# Designing a minibinder against a Dyadobacter DUF86 protein

The target is a DUF86 domain-containing protein from Dyadobacter.

Target sequence: MKNNLGDPERLAHILEAIENIEMFLQNMDFAEFEISKLHLSATERQLEIIGEATASISSDTKLKFPEIEWQPIKRFRNIIAHEYFGVSTQILWGVVRKELPTLKLQIQNAIDHLNR

Starting binder: MRLTPEEKARAIAEIEAEWDRIFKGWWKFLRDEEGPPGDPEAMRVHREYFAAMDALWARLRAVKAQ

Folding the sequences together gives this model.
Amino acid sequence: MKNNLGDPERLAHILEAIENIEMFLQNMDFAEFEISKLHLSATERQLEIIGEATASISSDTKLKFPEIEWQPIKRFRNIIAHEYFGVSTQILWGVVRKELPTLKLQIQNAIDHLNR
Amino acid sequence: MRLTPEEKARAIAEIEAEWDRIFKGWWKFLRDEEGPPGDPEAMRVHREYFAAMDALWARLRAVKAQ
Repeated sequence: MKNNLGDPERLAHILEAIENIEMFLQNMDFAEFEISKLHLSATERQLEIIGEATASISSDTKLKFPEIEWQPIKRFRNIIAHEYFGVSTQILWGVVRKELPTLKLQIQNAIDHLNR
Repeated sequence: MRLTPEEKARAIAEIEAEWDRIFKGWWKFLRDEEGPPGDPEAMRVHREYFAAMDALWARLRAVKAQ
């Protein structure tokens, strides 16, 4: 099906972005994150990449991996991009710490499945 | 009046648990949300969740400063 031909690449972009966030924030606690414009901006950019790639994943692939929270990830990107919301640093940190670790494992599993 | 270390730890844990509960509710709203991007009702709900979490965060900071 034509609409899923790029999905392995999109999944790889998601995984890479998660790994970038992990690298940016390694050995960092929230107190350090909260005051660092560099790490805040870098993390926000990677979350936007994750959401953009998620939005492009085909319906066929989303149906194969229903455990992945496709919609929250995509919609959170829209929230980061909109100045109206003013997402605070502790909410951003919450997404990174509470949702990304599970997503990473699920994305890796999806990549492995599709590469079989 | 200042809290004992035990009272401080309990207050922190209670605020963090409430923050986590609200965060989970907001994440569920993201999961279940329907309609077009930028729907005004949805935008208001997001802001209500954020205001609640921000208020709890301010309370958390105040307790930690004791």

All structures and binding effects here are predicted by computer, not measured in a laboratory.

## The two helices and their connecting loop

The first candidate combines H46I and W57N in the binder's second helix. H46 lies against target I79 and F85, and W57 against target F30 and Q90. It scores above the start and becomes the best design so far. I46 keeps the I79 contact, while N57 retains both neighbors and adds a hydrogen bond to target E34. A nonpolar side chain beside I79 and an amide beside a carboxylate both make chemical sense, but their contributions cannot be separated.

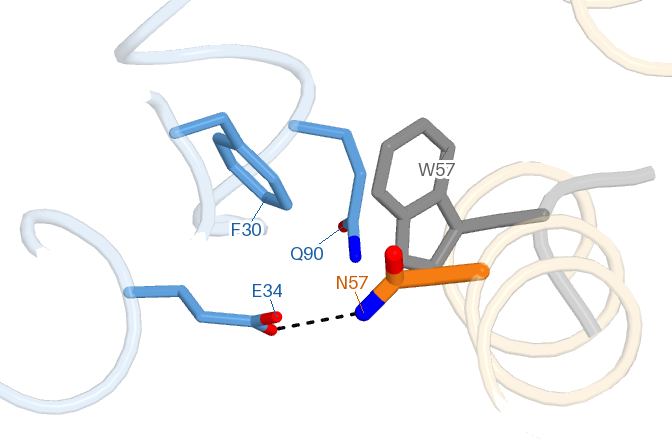
W57N beside target F30, E34 and Q90, with the old side chain gray, the new one orange and target residues blue. Throughout, dashed lines are the polar contacts of just the one model drawn; the discussion ignores those that don't recur across predictions.

I22L changes a first-helix residue that makes no lasting contact with the target. Predicted affinity is lower, so I22 stays. Leucine does not reach the target either, and binder W27, F50 and M53 each lose some packing. The effect may be indirect, through the way the helices fit together.

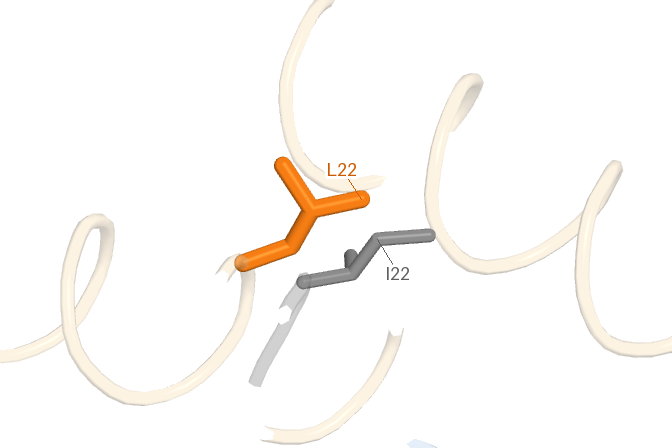
I22L, with no target residue close enough to be drawn.

F50I replaces a second-helix ring that rests on target I79, V87, S88 and I91. This candidate is inferior by the score and is dropped. Of those partners, isoleucine reaches only I91, which suggests that the patch needs the breadth of the ring as well as hydrophobicity.

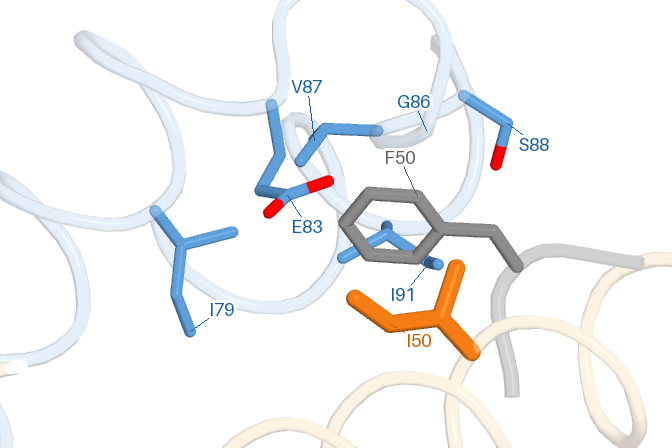
F50I with target residues including I79, V87, S88 and I91.

In the loop, E33Q alters a residue that lies against target R75 and hydrogen-bonds through the backbone to Q71 and R75. The score is about level, and E33 stays. Glutamine keeps the Q71 bond and the R75 packing, so the negative charge appears dispensable.

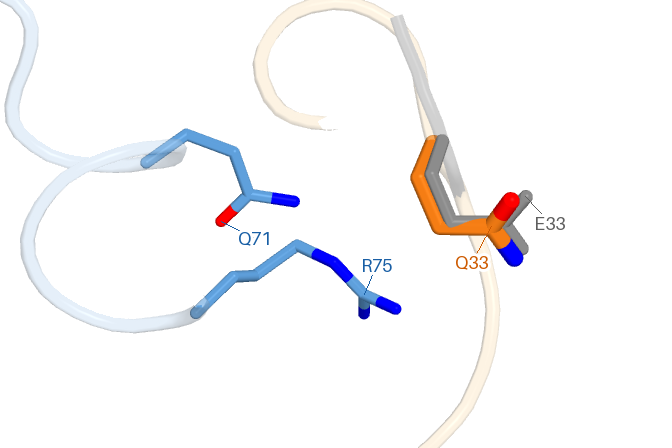
E33Q beside target Q71 and R75.

## The edges of the helical face

D20N and D54H come together, one on each helix. Binder D20 only grazes target K98, as D54 does target S88. The pair scores below the best design so far and is discarded. N20 hydrogen-bonds to K98 and H54 settles against S88, but binder F50 loses its own S88 contact. Removing an acid near the lysine or crowding F50 could each be responsible.

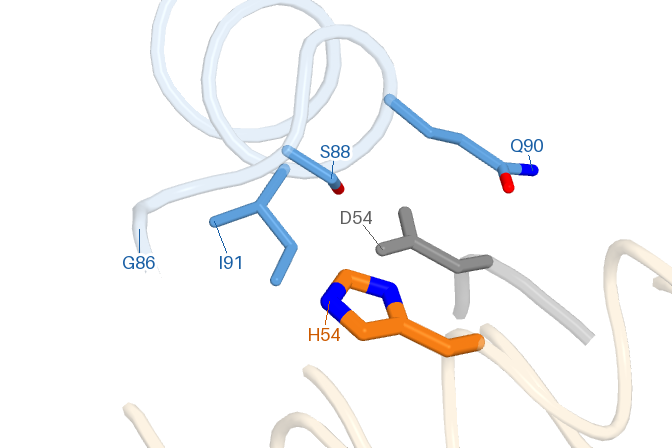
D54H near target G86, S88, Q90 and I91.

The next candidate pairs W19Q in the first helix with M43G in the second. W19 leans on target Q90, and M43 on target E83. Predicted affinity is essentially unchanged, and neither mutation is kept. Q19 still meets Q90, while G43 has no persistent contact. Unless the effects cancel, neither large side chain seems essential.

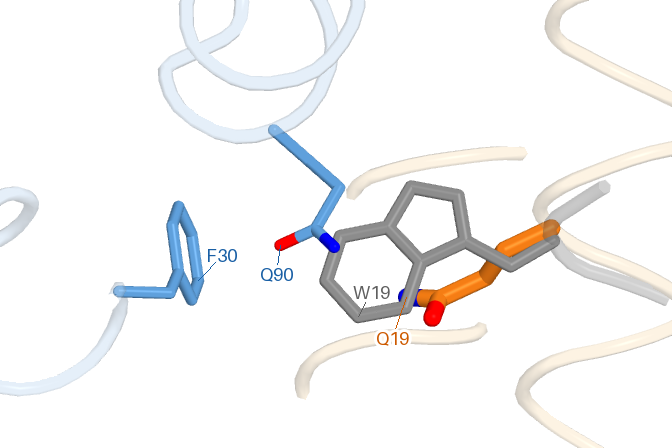
W19Q near target F30 and Q90.

## Around target R75, F76 and I79

L30M and I46V change two aliphatic residues. L30, in the first helix, touches target P72, F76 and I79, while I46 touches I79. The candidate roughly ties the best design so far and is set aside. Methionine keeps leucine's partners and adds R75, and valine still reaches I79. Both sites seem to tolerate modest changes among nonpolar side chains.

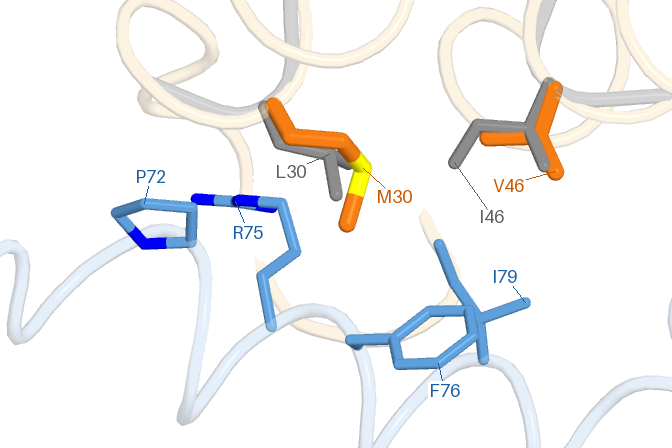
L30M and I46V with target P72, R75, F76 and I79.

E34D shortens a binder loop residue that just brushes target R75. The score hardly moves, so the glutamate remains. Aspartate makes similarly marginal contact, consistent with a position that contributes little.

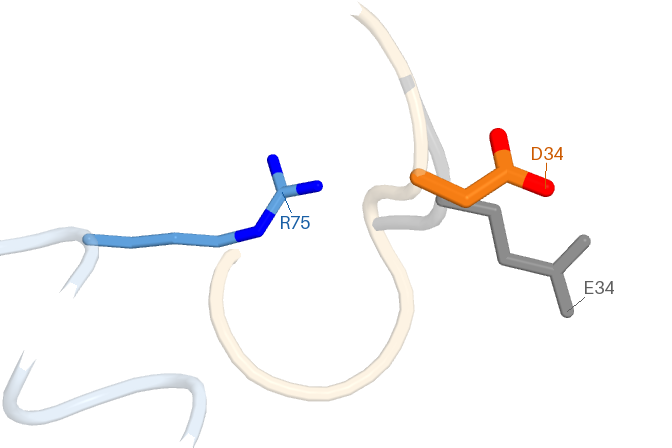
Binder mutation E34D near target R75.

W26V swaps out a first-helix tryptophan that covers target F76, I79 and I91. Predicted affinity is lower, and the mutation is rejected. Valine touches only I91, and neighboring binder W27 loses its hydrogen bond to target E99. The small side chain probably leaves this hydrophobic surface underfilled.

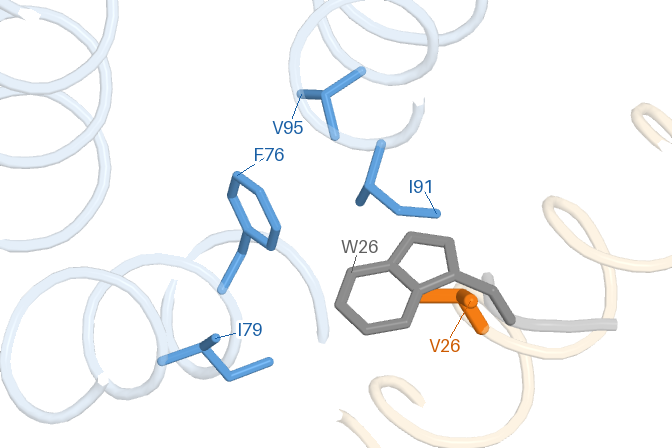
W26V with target F76, I79, I91 and V95.

I46T puts a hydroxyl on the binder residue facing target I79. It scores below the best design so far, which keeps I46. Threonine still touches I79, although contacts shift elsewhere. Since similarly shaped valine was tolerated alongside L30M, the likely problem is polarity against a hydrocarbon partner.

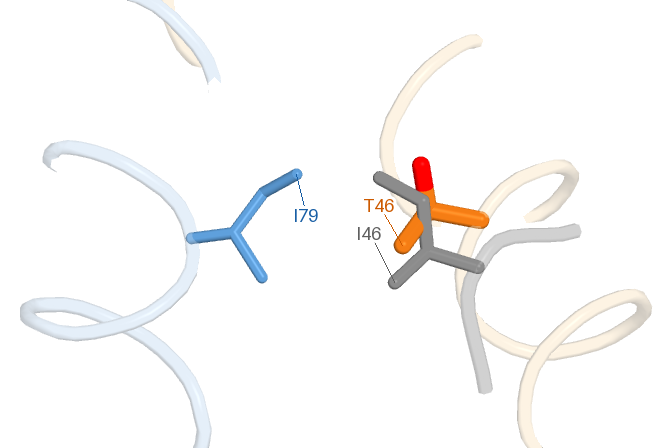
I46T beside target I79.

E33M returns to the loop glutamate, with its packing against target R75 and backbone bonds to Q71 and R75. The result is comparable by the score and is not carried forward. Methionine preserves the R75 packing and backbone bond, though not the Q71 bond, again suggesting that charge matters little here.

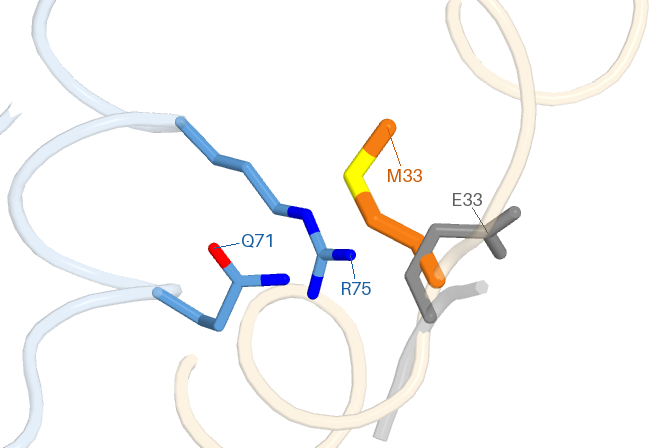
E33M beside target Q71 and R75.

## From target E34 to the F76–K98 surface

W19I replaces the binder tryptophan resting on target Q90. This candidate is superior by the score and becomes the best design so far. Isoleucine touches the same residue, and binder L30 gains a backbone hydrogen bond to target Q71. That bond also appears in lower-scoring candidates, so the contacts do not really explain the gain. A compact nonpolar side chain may simply fit better.

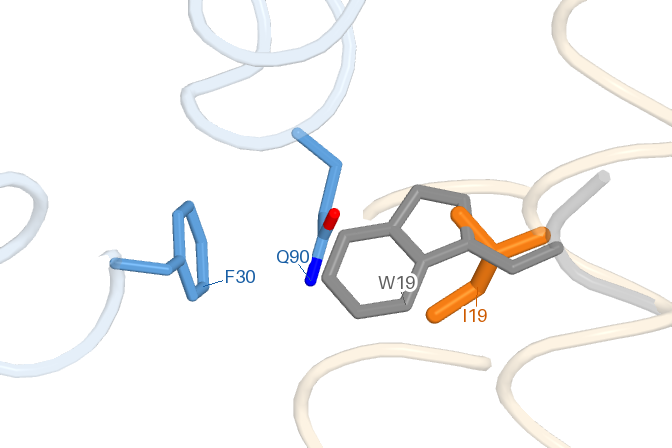
W19I near target F30 and Q90.

F23L is combined with N57M. F23, in the first helix, spreads over target G94, V95, K98 and E99, while N57 touches target F30 and Q90 and hydrogen-bonds to E34 and Q90. Predicted affinity is far lower, and both mutations are dropped. L23 picks up I91 but loses V95 and E99. M57 keeps the packing but cannot supply the amide's hydrogen bonds. Either loss, or both, could account for the fall.

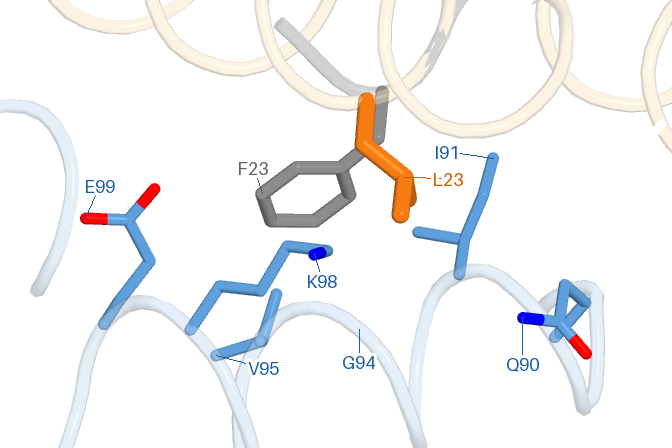
F23L with target residues including I91, G94, V95, K98 and E99.

R61K changes the second-helix arginine that forms a salt bridge with target E34. It scores about the same, so R61 is retained. Lysine preserves the bridge and also lies against the glutamate, suggesting that either positive side chain will serve.

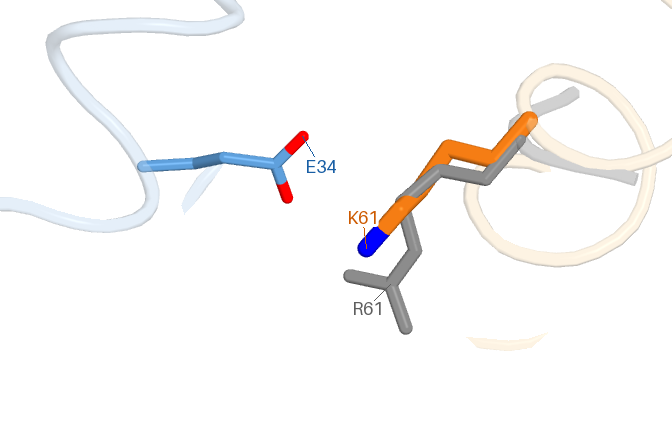
R61K beside target E34.

W26F changes the ring that, in the current binder, contacts target F76, I91 and V95. The candidate scores above the best design so far and takes its place. Phenylalanine keeps F76 and I91 and trades V95 for I79, while binder W27 gains contact with F76. Taken with the valine result, this suggests that the site needs aromatic bulk, but that the smaller ring fits more comfortably beside W27.

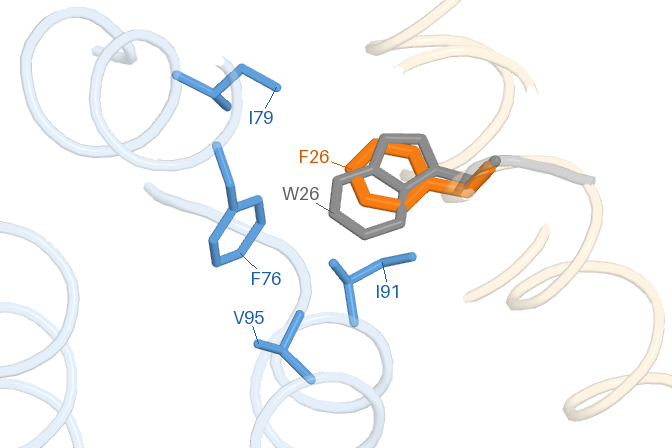
W26F with target F76, I79, I91 and V95.

F23E introduces a charge where the binder's ring covers target I91, G94, V95, K98 and E99. It is far inferior by the score and is discarded. Glutamate forms a salt bridge with K98 and still touches G94, but loses the other partners. The ion pair probably cannot repay the lost nonpolar packing, and nearby target E99 may repel the acid.

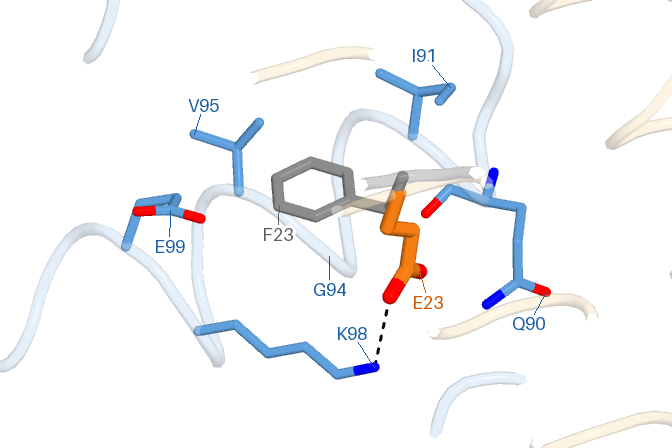
F23E with target residues including I91, G94, V95, K98 and E99.

## The loop against target Q71 and R75

E33Y places a ring where the binder's glutamate lies along target R75 and makes a backbone bond to Q71. Predicted affinity is about the same, and E33 stays. Tyrosine retains both interactions and adds a backbone bond to R75, while nearby backbone bonds rearrange. As with glutamine and methionine, side-chain identity seems to matter little.

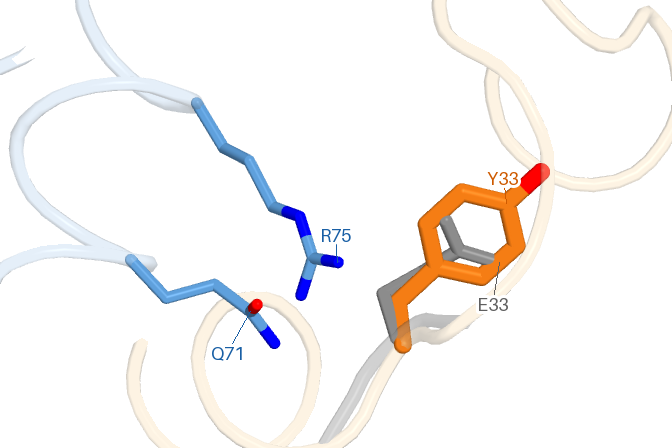
E33Y beside target Q71 and R75.

## The complete interface

The best design overall comes from the W26F candidate and carries W19I, W26F, H46I and W57N. It scores far above the start, and its interface is predicted with confidence.

Final binder: MRLTPEEKARAIAEIEAEIDRIFKGFWKFLRDEEGPPGDPEAMRVIREYFAAMDALNARLRAVKAQ

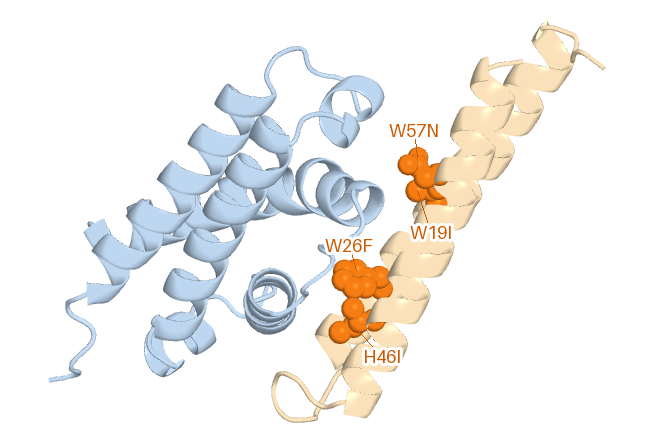
The final complex, with the target pale blue, the binder pale orange and side chains that differ from the start as orange spheres.

The predictions favor an aromatic core covering target F76, I79, I91 and V95. Phenylalanine is the preferred residue among those tried at binder positions 23, 26 and 50. Binder W27 extends this core over target P72 and I73 and hydrogen-bonds to E69 and E99, although it is never varied. Around the core, the predictions favor isoleucine at binder position 19 and nonpolar side chains at 30 and 46.

At the rim, the favored design meets target E34 with an amide at binder position 57 and a positive charge at 61, though N57 is never tested alone. Binder D20, R31 and R47 form salt bridges with target K98, E69 and E83, respectively. Loop position 33 accepts varied side chains, probably because it works largely through the backbone.

The changes to avoid, by these predictions, are aliphatic replacements for the rings at 26 and 50, an acid at 23, a hydroxyl at 46 and leucine at 22, along with the pairs F23L with N57M and D20N with D54H. Above all, they favor keeping the target's hydrophobic surface covered over trading that coverage for a salt bridge.